Researcher: The target is phosphohistidine phosphatase from Ferrimonas.

Target sequence: MRLIVLRHAKSSWNDATLADWHRPLSPRGVRTLPKITDQLTRWRVVPDRILSSDAVRTRLTTCAISDAFEDVEVSFKPSLYLASEAQILAMMARKFCAGQTQIWVGHNPGMHRVVEHLGGIELEKFTTGSMAMMKVNGDLELTSELRLWSPKGGEQRLG

Starting minibinder: MSVKEVAEELLKKLEEMGIEEFIRTYIKRVGDLTSQSPEFFKILKAMYKGYKAYVETGSDEKAKELLKKLLEKIASQ

Co-folded model of the target and the binder:
């Protein structure tokens, strides 16, 4: 299975009265969405499914991605909202489908930890809008190199 | 409820509040509908385009006008 782990685009902190779940994307976050979709195109990603947290910021990030792909199945999962590494990995194992390409949209620190776990690496950071792309088998073991990208830094060279 | 009926309901609600509040209030319902039936993607995409317009122009009125047009098109099928 090809797997893309995506941390949602930059959120807004302009309204301190909003519950965390309700925080939308910032202007900078909205401006980075085309960079995310452009990079998915450069990686030749054709997603079959997007599995996203149900927060406003992850829904908005997911909408921008799904707007670029007409035949993608999108699911919003409350269980991905601020989910831990262990919770995300358990869901990935249950949703595993050989031959499928899946994009998972969520939050830190869970997404950062999942990328470290699946890649067998340490990452200094996994910033808003960052993506990791890899292939995994049914035991979620890495079967390709891990590729990392961020809106500011572009594709990161490993090794 | 059909995609048309949801679009019509959202058109009424859009007149009652600003674009940011509208997105926060209704994006969950539309997102959940989209997870159950892909036909609701049209509405979810329209909501995103309205929010993007608001962020880009700084105008609640321009964003709501765009979103209104998109929802009316969906409702008219």

Modeller: All structures and outcomes here are computed predictions, and none is confirmed by experiment.

Researcher: What does K28Q do to the binder?

Modeller: Computed binding goes down. Binder Lys28 forms a salt bridge with target Asp54 and a backbone hydrogen bond to target Arg59, despite their like charges. Glutamine keeps only the contact with target Trp21, and the combined losses may loosen this pose.

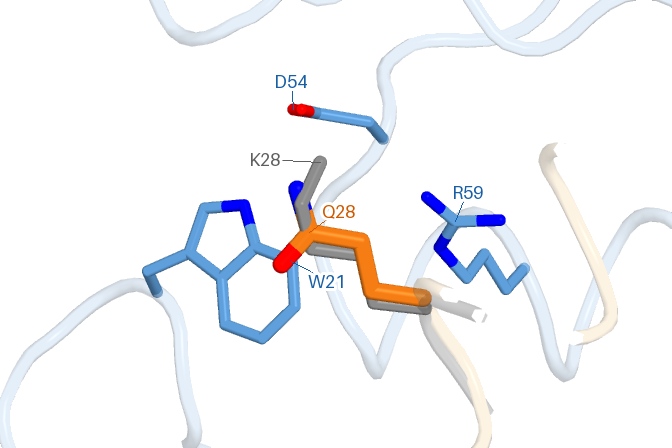
K28Q, with the old side chain gray, the new one orange, and target Trp21, Asp54 and Arg59 blue. Only one of the repeated predictions is pictured each time, with dashes for its possible hydrogen bonds; some don't hold up in repeat predictions, and the text doesn't count them.

Researcher: And M1P?

Modeller: Predicted affinity is about the same, so the parent sequence stays. Neither residue makes steady contact with the target. Binder Lys28 loses its salt bridge to target Asp54, suggesting that this pairing alone matters little.

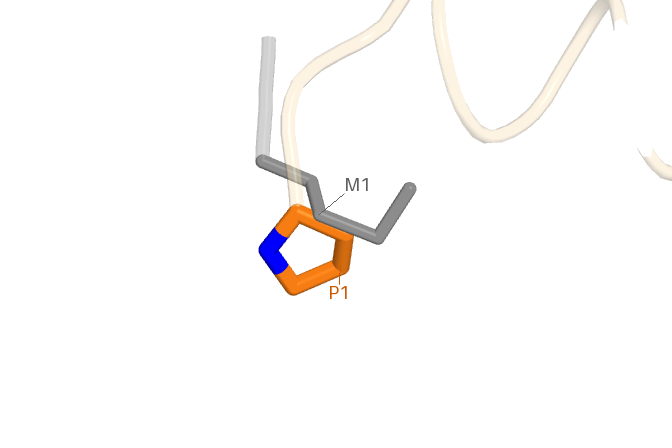
M1P, with no target residue near enough to draw.

Researcher: What about I27T/K45T?

Modeller: It scores far below the parent sequence. Binder Ile27 lay against target Arg59 and Leu60, and binder Lys45 against target Asp67. Small, polar threonines may cover these surfaces poorly, but the variant cannot be placed reliably, so its contacts are unknown.

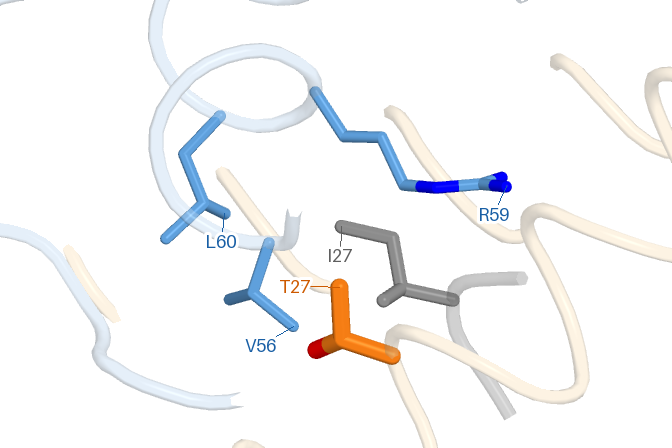
I27T beside target Val56, Arg59 and Leu60.

Researcher: How does K28P/T34Q/Y51Q fare?

Modeller: It scores about level with the parent sequence and is not kept. The binder shifts: its Pro28 meets target His22, its Gln34 hydrogen-bonds to target Arg59, and its Gln51 touches target Val30. These gains may offset losses such as binder Arg24 leaving target Leu18 and His22.

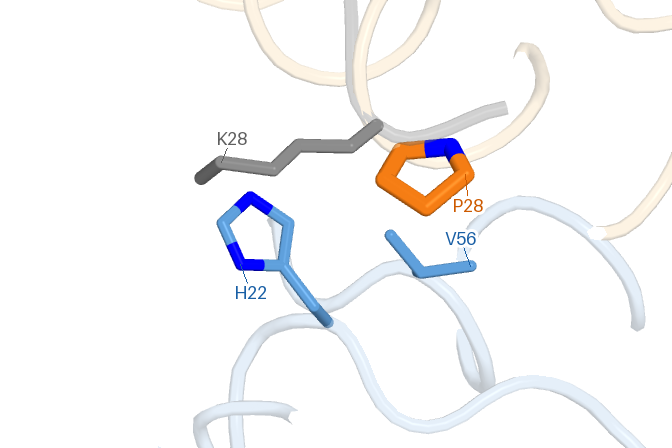
K28P near target His22 and Val56, with the old binder overlaid on the new pose.

Researcher: And M17E/K49R/Y51Q?

Modeller: This variant underperforms in silico. Binder Arg49 gains a salt bridge to target Asp67, but binder Gln51 gives up the tyrosine's contacts with target Pro24, Leu25 and Leu60. That loss may dominate in this pose, though M17E, which makes no steady target contact, could also contribute.

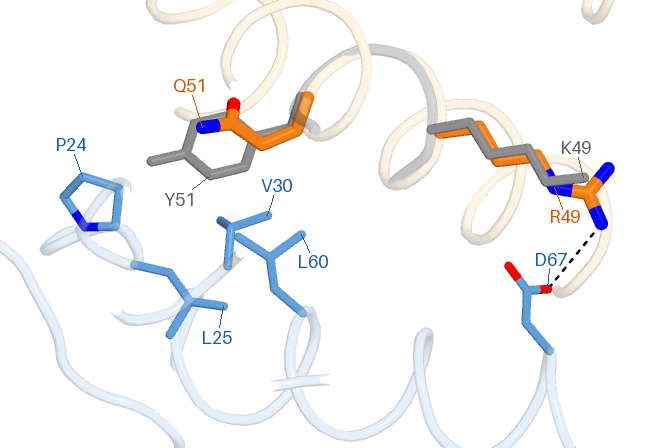
Y51Q and K49R with target Pro24, Leu25, Leu60 and Asp67.

Researcher: What happens with G31A/T34Q/K49R?

Modeller: It is predicted to bind more tightly and becomes the parent sequence. All three positions previously just grazed the target. In a shifted pose, binder Ala31 rests against target Trp21 and Arg59, binder Gln34 hydrogen-bonds to that arginine and touches target Phe76, and binder Arg49 pairs with target Asp67. The added methyl and longer amide plausibly fill gaps, although no single edit can be credited.

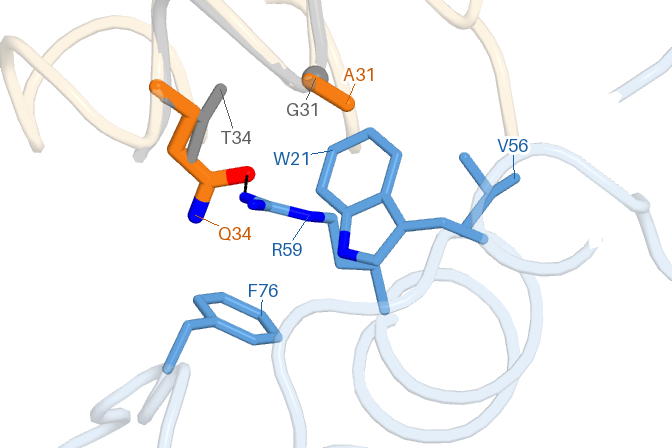
G31A and T34Q near target Trp21, Arg59 and Phe76, with the old binder overlaid on the new pose.

Researcher: What about Y51Q alone?

Modeller: Computed binding goes up, and the edit is carried forward. Glutamine gives up the hydrogen bond to the backbone of target Leu25 but still touches target Val30, while binder Leu44 gains contact with target Leu60. A smaller side chain may let the helix settle in this pose. The earlier variants containing Y51Q had a different background and other edits.

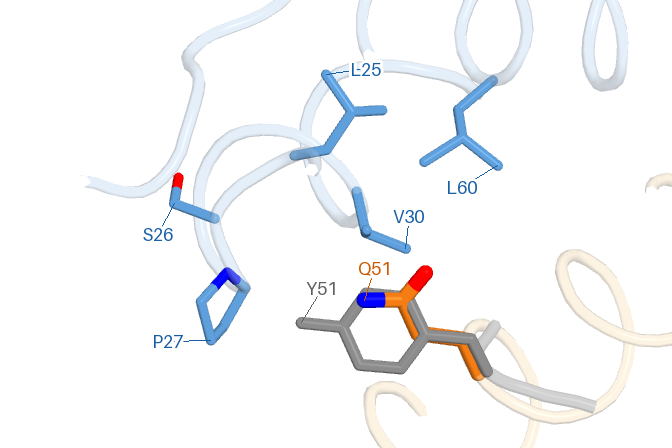
Y51Q beside target Leu25, Val30 and Leu60.

Researcher: And L14V/K28P?

Modeller: It outperforms the parent sequence in silico and replaces it. Binder Lys28 now touches only target His22, so proline can take over without sacrificing a salt bridge. Binder Ile27 also gains contact with target Leu60. Binder Val14 has no steady target contact, but an indirect contribution remains possible.

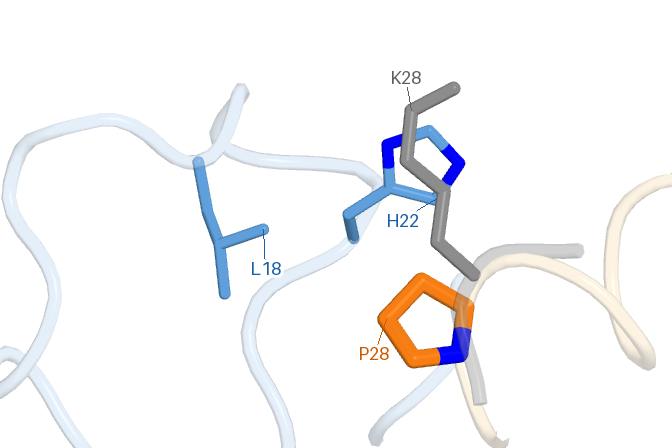
K28P beside target Leu18 and His22.

Researcher: How about L11I/F41W/Q51R?

Modeller: Predicted affinity is lower. Tryptophan at binder position 41 reaches target Thr62 but loses target Ser66 and Val74, and binder Leu44 comes away from target Cys63. The larger ring may fit poorly, outweighing a new hydrogen bond from binder Arg51 to the backbone of target Leu25. Binder Ile11 lies off the interface, and the edits are not separated.

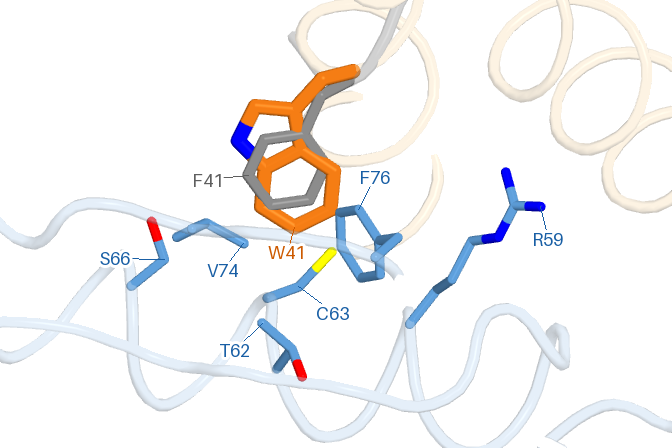
F41W among target Thr62, Cys63, Ser66, Val74 and Phe76.

Researcher: What does A31H/K45R/R49L do?

Modeller: Computed binding drops sharply. Binder His31 trades alanine's hold on target Arg59 for target Trp21, His22, Asp54 and Val56, and binder Ser35 also loses that arginine. Binder Arg45 retains a salt bridge to target Asp67, which binder Leu49 cannot form. The new contacts apparently fail to replace the old ones.

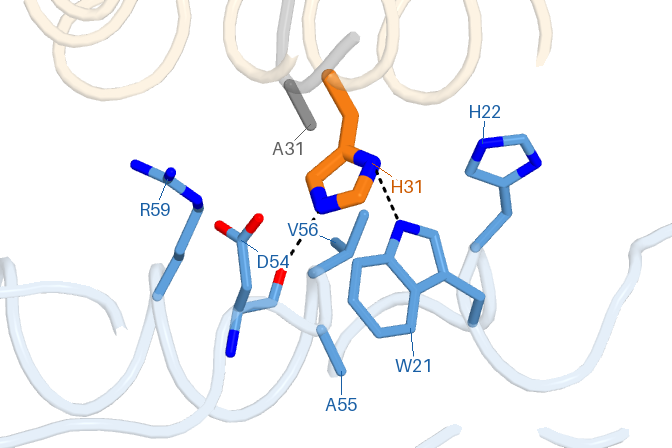
A31H among target Trp21, His22, Asp54, Val56 and Arg59.

Researcher: And D32F/K45R/R49E?

Modeller: It is predicted to bind far more weakly. Binder Glu49 puts a negative charge beside target Asp67, probably turning attraction into repulsion. Hydrogen bonds disappear too: binder position 32 loses target His22, position 45 loses target Ser66, and binder Ala31 and Ser35 lose theirs to target Arg59. Any of these could contribute.

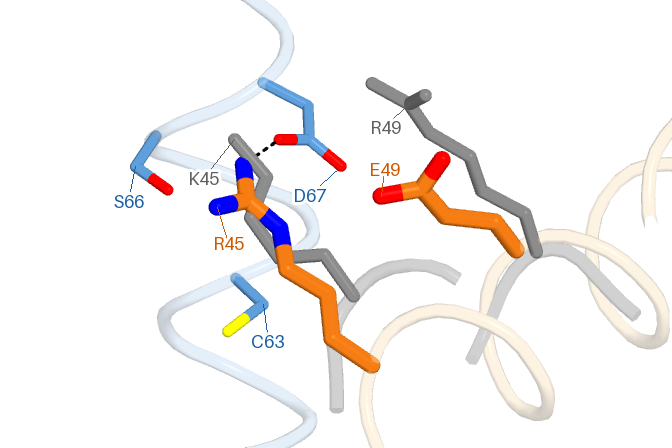
K45R and R49E near target Cys63, Ser66 and Asp67.

Researcher: What about A31E/Q34M/R49N?

Modeller: It underperforms in silico by a wide margin, and no reliable binding arrangement emerges. The edits remove the binder's small alanine and hydrogen-bonding glutamine beside target Arg59, along with a positive charge facing target Asp67. Disturbing both sites is a plausible cause.

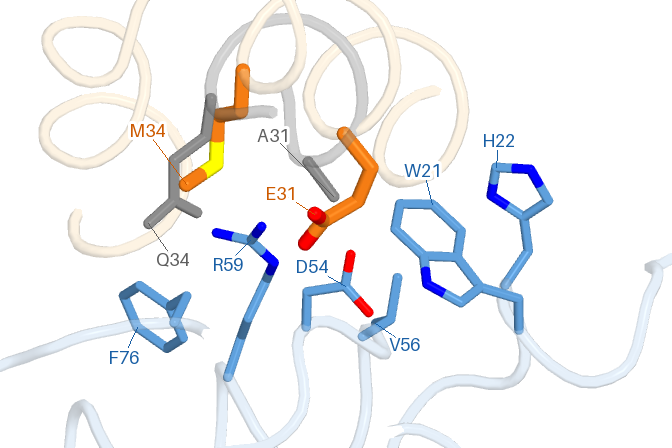
A31E and Q34M with target Trp21, Asp54, Arg59 and Phe76.

Researcher: How does P28H/D32L/S35F compare?

Modeller: Predicted affinity is much lower. Binder His28 still touches target His22, but binder Leu32 and Phe35 lose the hydrogen bonds to target His22 and Arg59, leaning instead on target Trp21 and Pro78. Nonpolar contact seems a poor substitute for those polar links.

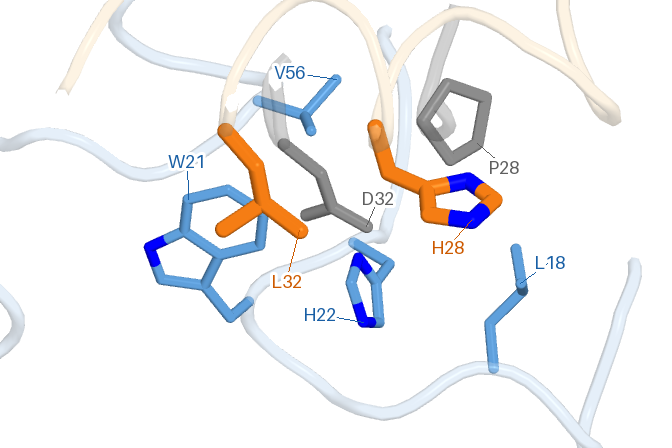
P28H and D32L near target Leu18, Trp21 and His22.

Researcher: And I23L/S37N/K69E?

Modeller: It scores above the parent sequence, and all three edits are kept. None of these binder positions touches the target steadily before or after, so the contacts do not explain the gain.

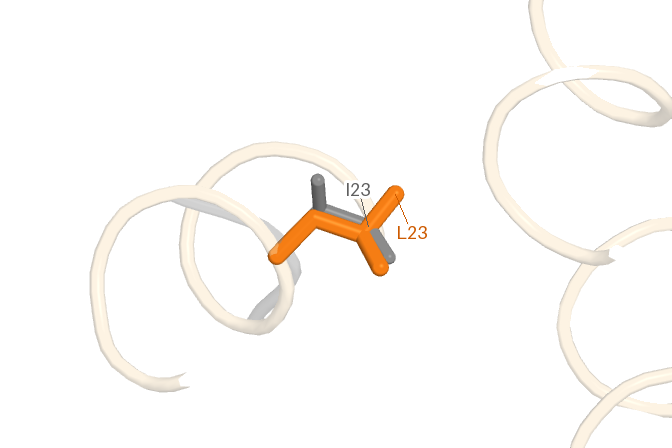
I23L, with no target residue close enough to show.

Researcher: What happens with I27V/A31G?

Modeller: Computed binding falls steeply. Binder Val27 still meets target Leu60, and binder Gly31 keeps the backbone hydrogen bond to target Arg59 but no longer nestles against it. Each edit removes just one carbon, which suggests a close fit matters here. Glycine may also destabilize the helix.

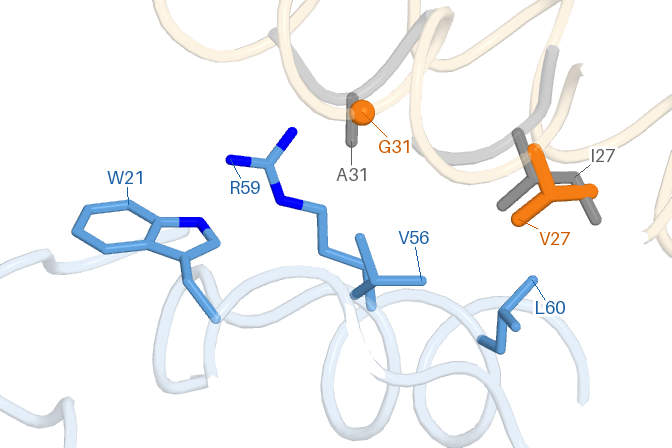
A31G and I27V beside target Trp21, Val56, Arg59 and Leu60.

Researcher: How about R24F/S35E?

Modeller: The variant scores below the parent sequence. Binder Phe24 gains contact with target Asp15 and Leu18. Binder Glu35 forms a salt bridge with target Arg59 but also approaches the negative target Asp54, while binder Ala31 loses its hold on the arginine. Repulsion and that lost hold may cost more than the bridge supplies.

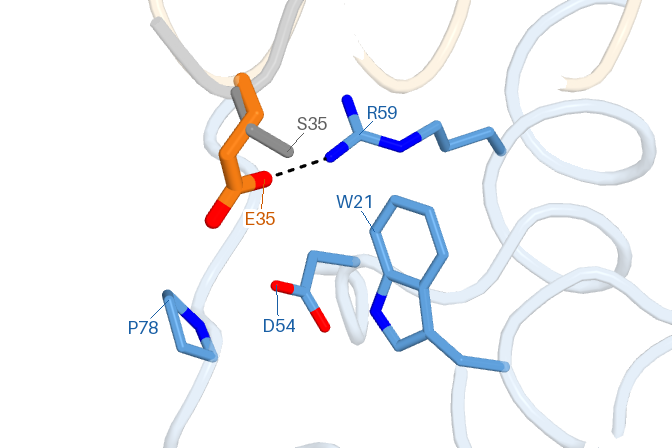
S35E near target Trp21, Asp54, Arg59 and Pro78.

Researcher: And R24Y/I27E/Q34S?

Modeller: It is predicted to bind much more weakly. Binder Tyr24 adds a hydrogen bond to target Asp15, but binder Glu27 sets a charge against the hydrophobic target Leu60. Binder Ser34 still hydrogen-bonds to target Arg59, yet lacks glutamine's packing against it and target Phe76, and binder Ala31 loses the arginine. A poorer fit across this patch is a likely cause.

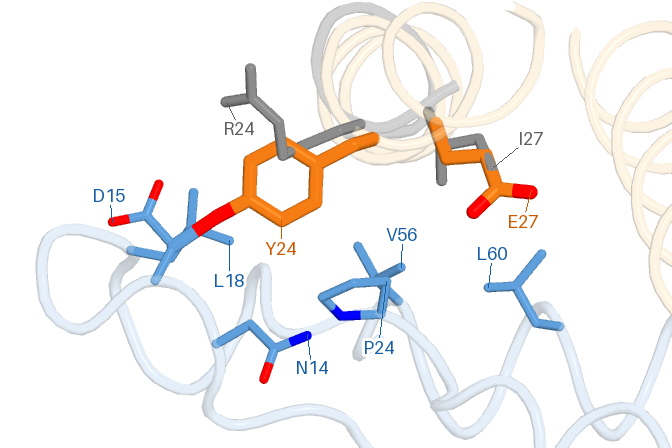
R24Y and I27E with target Asp15, Leu18, Val56 and Leu60.

Researcher: Which design comes out best overall?

Modeller: The one carrying L14V/I23L/K28P/G31A/T34Q/S37N/K49R/Y51Q/K69E. Its predicted affinity is far higher than that of the starting design, and its interface is modelled with confidence.

Final sequence: MSVKEVAEELLKKVEEMGIEEFLRTYIPRVADLQSQNPEFFKILKAMYRGQKAYVETGSDEKAKELLKELLEKIASQ

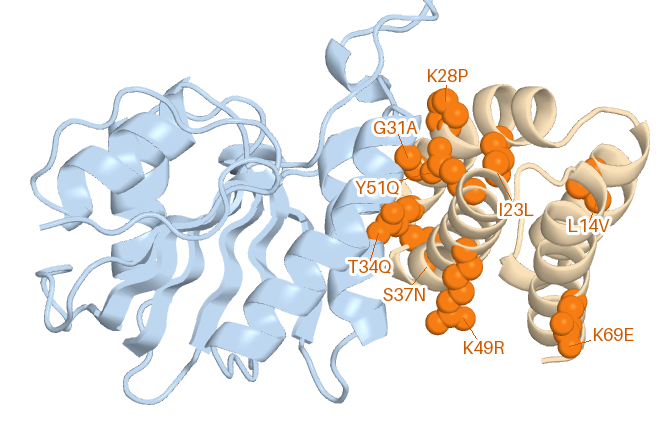
The final complex, with the target pale blue, the binder pale orange and side chains that differ from the start as orange spheres.

Researcher: What does this target want from a binder?

Modeller: The predictions favor a close fit around target Arg59 from the binder's second helix: a small alanine at 31, a glutamine at 34 long enough to reach target Phe76, and a small, polar serine at 35. Nearby, hydrophobic binder Ile27 covers target Leu60, while binder Pro28 and Asp32 engage target His22.

On the third helix, they favor nonpolar and aromatic binder residues, Phe41, Leu44 and Tyr48, around target Cys63, with the positive charges of binder Lys45 and Arg49 facing target Asp67. Binder Gln51 and Val55 cover target Val30, with glutamine preferred to tyrosine in this pose.

The predictions disfavor variants with glycine or large residues at binder position 31, polar or shorter residues at 27, hydrophobic replacements at 32 or 35, glutamate at 35, tryptophan at 41, or no positive charge at 49. These warnings come from combined edits, so each is tentative, but extra contacts repeatedly fail to compensate when the modelled fit around target Arg59 is disturbed.